The target is a universal stress protein from Betaproteobacteria.

Target sequence (residues written without a prefix): MRKVLVPIDGSENALRALKYAIAQRDVCREPPHLVLVNVQAPIVSGAVKMFLAREQLDDFYGEEGEAALAPARDVAAASGLAMEHHILVGDPAETIAKMAREQACDLIVMGTRGLGTVTGVLLGSVATKVIHLSDRPVLLVK

Starting antibody Fv (heavy chain H: and light chain L:, each numbered sequentially): VH: EVQLVESGGGLMRPGGSLKLSCAASGFSSSLYLMSWVRQTPEKRLEWVAYIISRGLFKYYADTEKGRFTISRDNAKNTLYLQLSSLKIEDTAMYYCVRTELLELLGQYWGQGTSVTVSS VL: DIKMTQSPSSMYASLGERVTFTCKASQDINYFFSWFQQRPGKSPKTLIYRTYNLNDGVPSRFSGSGSGQDYSLTISSLEYEDMGVYFCLQASSRTFTFGGGTKLELK

The two are predicted to dock like this:
Amino acid sequence: MRKVLVPIDGSENALRALKYAIAQRDVCREPPHLVLVNVQAPIVSGAVKMFLAREQLDDFYGEEGEAALAPARDVAAASGLAMEHHILVGDPAETIAKMAREQACDLIVMGTRGLGTVTGVLLGSVATKVIHLSDRPVLLVK
Amino acid sequence: EVQLVESGGGLMRPGGSLKLSCAASGFSSSLYLMSWVRQTPEKRLEWVAYIISRGLFKYYADTEKGRFTISRDNAKNTLYLQLSSLKIEDTAMYYCVRTELLELLGQYWGQGTSVTVSS
Amino acid sequence: DIKMTQSPSSMYASLGERVTFTCKASQDINYFFSWFQQRPGKSPKTLIYRTYNLNDGVPSRFSGSGSGQDYSLTISSLEYEDMGVYFCLQASSRTFTFGGGTKLELK
Repeated sequence: MRKVLVPIDGSENALRALKYAIAQRDVCREPPHLVLVNVQAPIVSGAVKMFLAREQLDDFYGEEGEAALAPARDVAAASGLAMEHHILVGDPAETIAKMAREQACDLIVMGTRGLGTVTGVLLGSVATKVIHLSDRPVLLVK
Repeated sequence: EVQLVESGGGLMRPGGSLKLSCAASGFSSSLYLMSWVRQTPEKRLEWVAYIISRGLFKYYADTEKGRFTISRDNAKNTLYLQLSSLKIEDTAMYYCVRTELLELLGQYWGQGTSVTVSS
Repeated sequence: DIKMTQSPSSMYASLGERVTFTCKASQDINYFFSWFQQRPGKSPKTLIYRTYNLNDGVPSRFSGSGSGQDYSLTISSLEYEDMGVYFCLQASSRTFTFGGGTKLELK
């Protein structure tokens, strides 16, 4: 079973990367097992920590992660491929690379840019850092 | 300017139902918490329920035992509280409270809407 | 649920005096504690959040303190506009609970 990690941040670029990974089912010996990952960057604002206890903060991360993942889960479910999804909190690039290693993923498929990427930038900061940190192949989708 | 306006209160008999609304305006943040808080005729404050920004997570005080439902309409920027199986003890002024966590940091209270349950 | 105990139910003070309100939680609430003021005929408003922090627009004569289970609110010099009822709230978990309130009256 070929495990393919697909980072999902709610951007159109992430959905394109997912659709590309799904399309490879028709040209590969093994159908992919999709591992969808949303990573929530830790909220470090003192004001937020002053109003929300840990439980409420975790619920906020879950709410944002579900919003980001939902369209991708729908696309993955419609494909009929085996799929799992995760919402994690941490530095995006480090968490993606760590997750790929710990889940023994064979490949990371991700967009070249994500949410908040400045117009005209060819490769976003998360993708750049994942390439540096990963010990797994990384496929970038435009 | 920021504004919270509650509506939908009224006079009801026990066993009735009401839907309270809270229209929010002047807020631009996506990171906030919304609550319903009620004040009884004895002037005690009771937290009733809260909902996080997008409405996925909702929490209720144990005292209403599943009779109330908090919800929101993102398109209308409106918070709701569905009161069902009303009891005399539910008589209170119901306040909408918004906690802003990014812009306009703080807690904002509406003016309240009155619910009276009597036979 | 975490119980919040406020006593006494009423206090009397003169203008210019230092006034201190207390509130006790039934368990450690790790500073997730707020104070609210309700003037006669008005909606409640938040004075202090997370034990020490003044809400926007709150005069500097108000201050908060406490830790663990024991929390207090102090008005350094009482003004006429400070009359009303003061409530505490814990928000350390997914359920929030208010204290019973302390009414501040002018001597």

All structures and binding effects here are computed rather than measured.

Step 1 applies H:Y50G+H:R54G to the starting design, our first template. H:Y50 hydrogen-bonds to target Q56, while H:R54 lies against E63, E64 and A67 and forms a salt bridge with E64. The prediction is a far looser binder. No reliable pose emerges, but stripping both side chains probably removes much of the grip on this target helix.

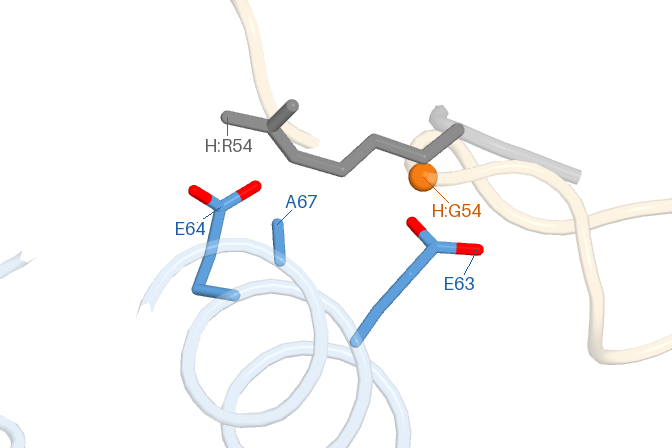
H:R54G is laid onto the template's pose beside target E63, E64 and A67, with the old side chain gray, the new residue orange and the target blue. Each close-up shows one of several predicted models, with close polar atoms joined by dashes; only those that persist from model to model count as bonds in the text.

Step 2 tries H:I52L in CDR-H2, where the isoleucine touches target F60 and E63. Were the binder to take this on, predicted binding would improve, so the variant becomes the template. The leucine rests against D59 and E63. New hydrogen bonds join the H:F57 backbone to E63 and L:R50 to the backbone of M50, although L:Y49 leaves M50. Moving the side chain's branch outward may let the loop settle better against the helix.

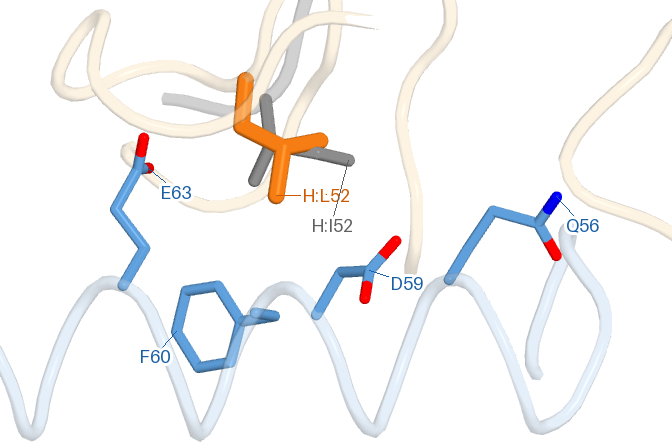
H:I52L is shown with target Q56, D59, F60 and E63.

Step 3 is H:G55N+L:R94H. The H:G55 backbone hydrogen-bonds to target E63, while L:R94 contacts E55 and forms a salt bridge with D59. With both substitutions present, the binder's hold is expected to loosen greatly. The complex cannot be placed with confidence. Histidine, shorter and mostly uncharged, would probably lose the salt bridge, but either change could be responsible.

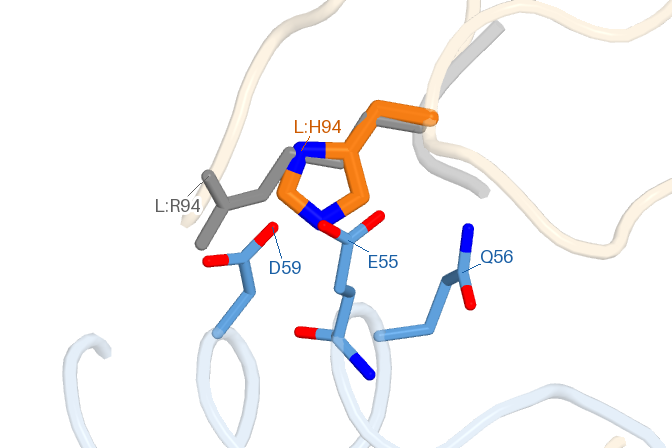
L:R94H is laid onto the template's pose near target E55, Q56 and D59.

Step 4, H:L101Y+L:R94Y, replaces the same arginine along with a CDR-H3 leucine that touches target L52. Modeling suggests that the pair sharply loosens binding relative to the template, and it yields no dependable pose. Lost charge beside D59 and added bulk at H:101 are both plausible causes.

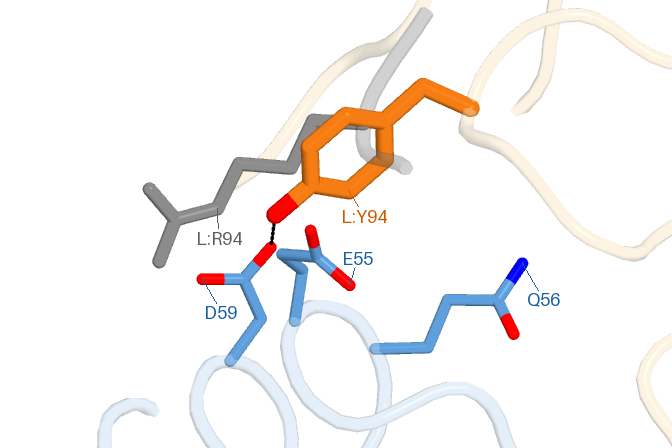
L:R94Y is shown with target E55, Q56 and D59.

Step 5 makes H:G55I alone, at the glycine whose backbone bonds to target E63. By the model's reckoning, this variant is a much weaker binder than the template. Its pose is uncertain, but here the loss belongs to one substitution. A bulky, branched side chain probably crowds or distorts the turn that cradles E63.

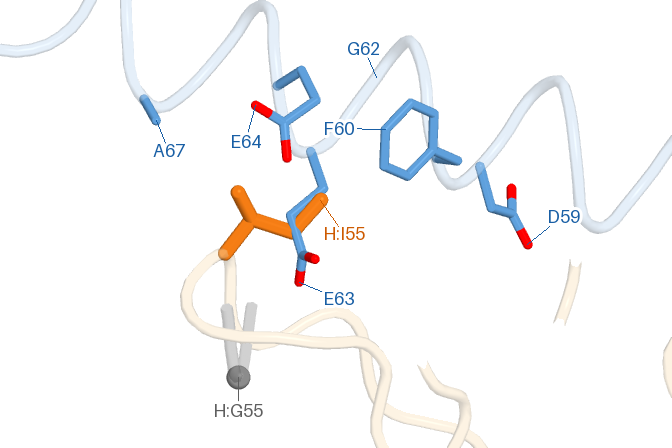
H:G55I is laid onto the template's pose among target D59, F60, G62, E63, E64 and A67.

Step 6 tests H:R54F+L:F32M. The arginine pairs with target E64, and L:F32 lies against F51, L52 and A53. Binding is computed to be far looser than the template's. H:F54 keeps the packing and the backbone bond to E63 but cannot form the salt bridge. L:M32 loses A53, and nearby light-chain contacts with M50 and F51 also lapse. The missing charge probably matters, though the light-chain losses may too.

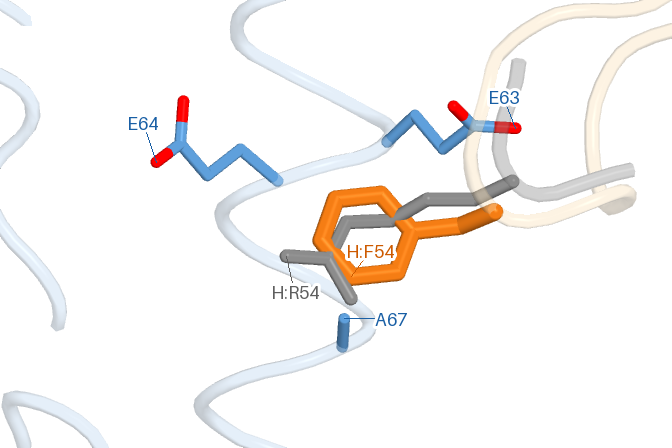
H:R54F is shown with target E63, E64 and A67.

Step 7, H:L52N, changes the leucine resting against target D59 and E63. Were the binder to adopt it, the predicted result would be a large loss of binding. No trustworthy pose remains. Asparagine is close to leucine in size but polar, which suggests that this position needs a nonpolar side chain despite its acidic neighbors.

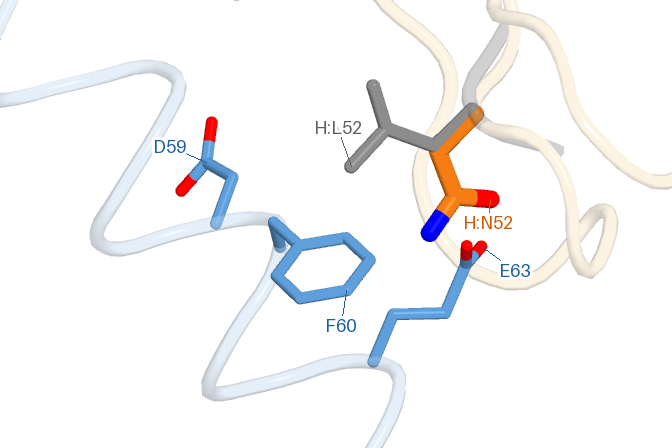
H:L52N is laid onto the template's pose beside target D59, F60 and E63.

Step 8 introduces H:E103I+L:A91S. H:E103 only grazes target K49, as L:A91 does A53 and Q56. With this pair in place, the modeled hold stays about the same, and the template is kept. H:I103 remains peripheral, while L:S91 touches F51 and hydrogen-bonds to its backbone. Packing on F51 and F60 grows elsewhere, but L:R50 loses its bond to M50, so gains and losses may cancel.

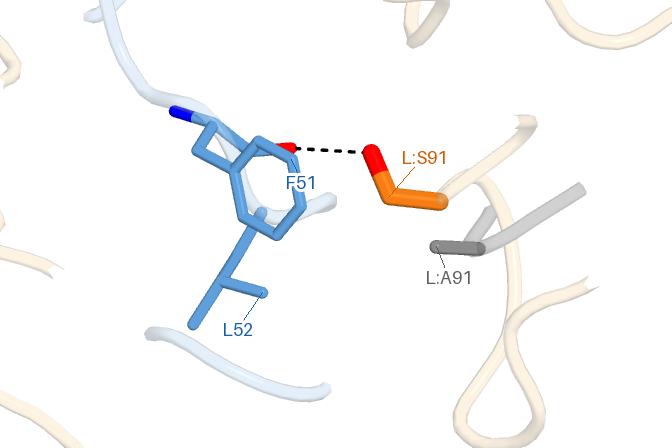
L:A91S is shown with target F51 and L52.

Step 9 is H:L52S+H:L101I. The first leucine contacts target D59 and E63, and the second contacts target L52. The calculation suggests that binding loosens greatly, and it leaves the pose unresolved. A small polar serine at H:52 fits the reading of step 7, although H:L101I may contribute.

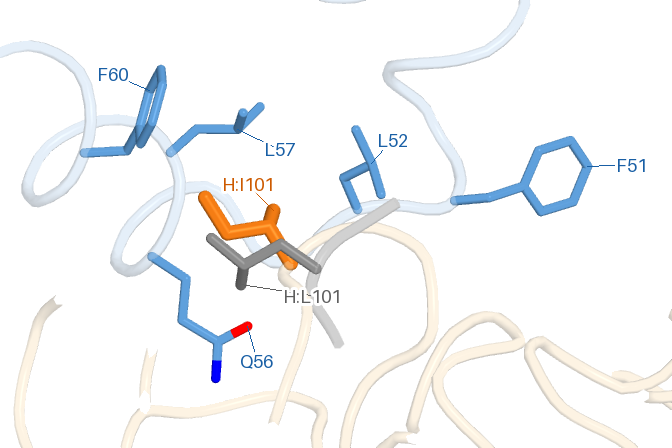
H:L101I is shown with target F51, L52, Q56, L57 and F60.

Step 10 tries H:F57Y+H:E103G. H:F57 lies across target D59, G62 and E63, with a backbone bond to E63, while H:E103 brushes K49. By the model's reckoning, the variant is a stronger binder, and it becomes the template. The tyrosine keeps the same contacts, and H:G103 only skims F51, so the contacts do not explain the gain.

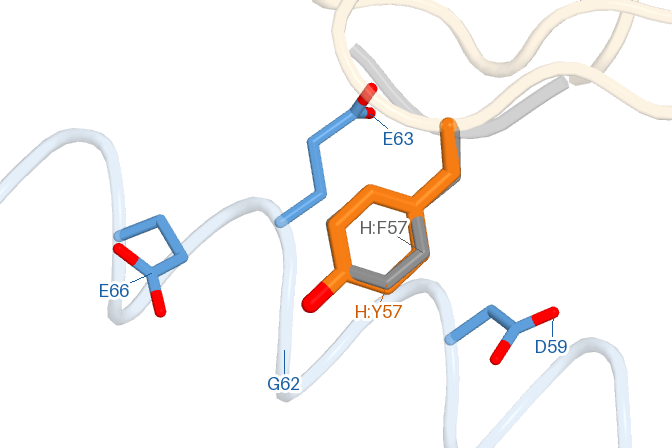
H:F57Y is shown with target D59, G62, E63 and E66.

Step 11, H:Y57F+L:S93N, reverts the ring lying over target D59, G62 and E63 and replaces a serine whose backbone bonds to Q56. The prediction is a binder on par with the template, which stays in place. Both positions keep their contacts, while H:L102 gains V48 and L:R50 loses its packing against M50. Either ring seems acceptable at H:57, though the second substitution could mask a difference.

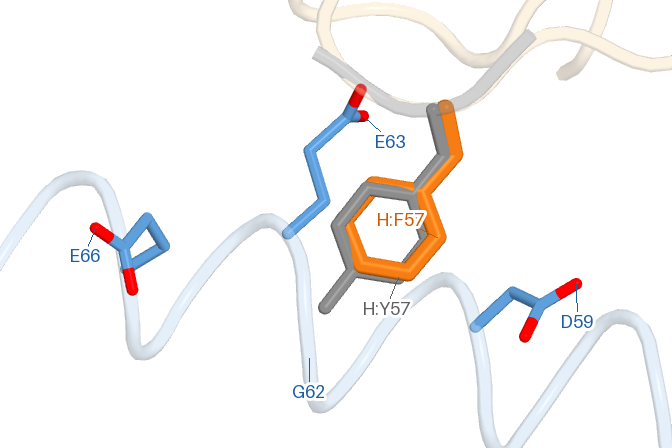
H:Y57F is shown with target D59, G62, E63 and E66.

Step 12 makes H:L31I in CDR-H1, where the leucine touches target I43 and F60. Were the binder to carry it, modeled binding would weaken. The isoleucine keeps F60 but loses I43, and the bond from H:Y50 to Q56 disappears, although L:F32 gains F51. Leucine's shape probably spans the two hydrophobic residues better.

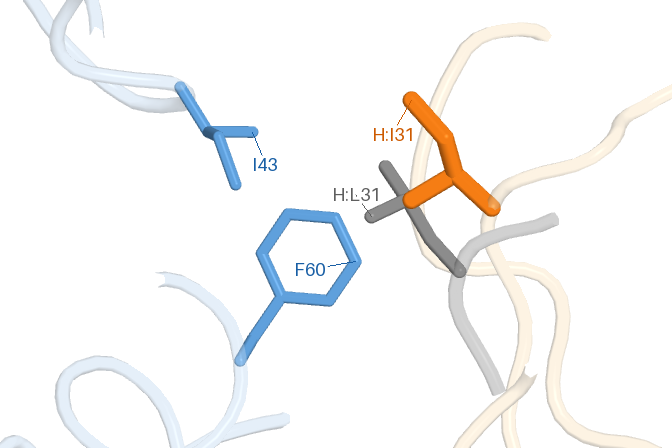
H:L31I is shown with target I43 and F60.

Step 13 applies H:G103D+H:G106F in CDR-H3. H:G103 skims target F51, and H:G106 has no lasting contact. Provided both substitutions are present, the hold is predicted to tighten, and this variant becomes the template. Neither new residue touches the target steadily. Instead, H:L101 trades target L52 for Q56, H:L104 also reaches Q56, and the light chain gives up some packing on M50 and F51. The pair may act indirectly by reshaping the loop, and neither can be credited alone.

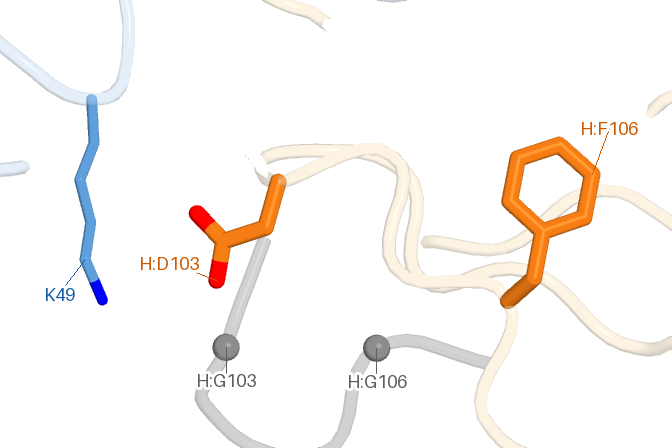
H:G103D+H:G106F is shown with target K49, with the previous binder laid onto the new pose.

Step 14 tests H:Y50W+H:G55A. H:Y50 hydrogen-bonds to target Q56, and the H:G55 backbone to E63. The modeled complex suggests far looser binding than the template's. The binder takes a different pose, in which H:W50 lies against F51 without the Q56 bond, while H:A55 still bonds to E63. Either the larger ring or the added methyl group could disfavor the earlier arrangement.

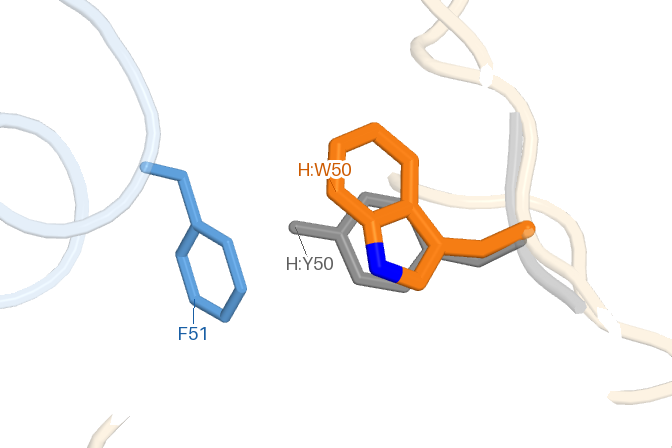
H:Y50W is shown with target F51, with the previous binder laid onto the new pose.

The best design comes from step 13 and differs from the start by H:I52L+H:F57Y+H:E103D+H:G106F. It is predicted to bind far better than the starting design, with a confidently modeled interface.

Final design: VH: EVQLVESGGGLMRPGGSLKLSCAASGFSSSLYLMSWVRQTPEKRLEWVAYILSRGLYKYYADTEKGRFTISRDNAKNTLYLQLSSLKIEDTAMYYCVRTELLDLLFQYWGQGTSVTVSS VL: DIKMTQSPSSMYASLGERVTFTCKASQDINYFFSWFQQRPGKSPKTLIYRTYNLNDGVPSRFSGSGSGQDYSLTISSLEYEDMGVYFCLQASSRTFTFGGGTKLELK

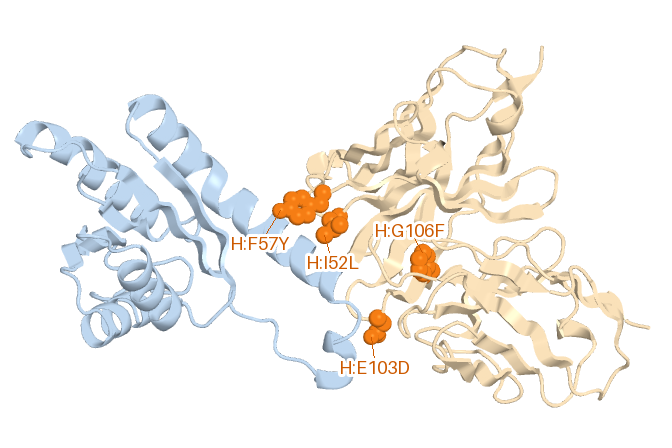
The whole final complex shows the target in pale blue and the binder in pale orange, with side chains that differ from the start as orange spheres.

The predictions favor a binder that grips the target's acidic helix from E55 to A67. The backbone from H:53 to H:57 surrounds E63 with hydrogen bonds, and the favored loop has leucine at H:52, glycine at H:55 and an aromatic ring at H:57. Arginines at H:54 and L:94 pair with E64 and D59, and tyrosines at H:50 and H:59 hydrogen-bond to Q56 and D59. Leucine at H:31 spans I43 and F60, leucines at H:101 and H:104 cover Q56, and L:F32 lies against target L52 and A53.

The predictions argue against polar residues at H:52, a side chain at H:55 and isoleucine at H:31. They also disfavor replacing either arginine or H:Y50, though that evidence comes only from paired substitutions. They leave more freedom in CDR-H3 at H:103 and H:106, away from steady contact with the target.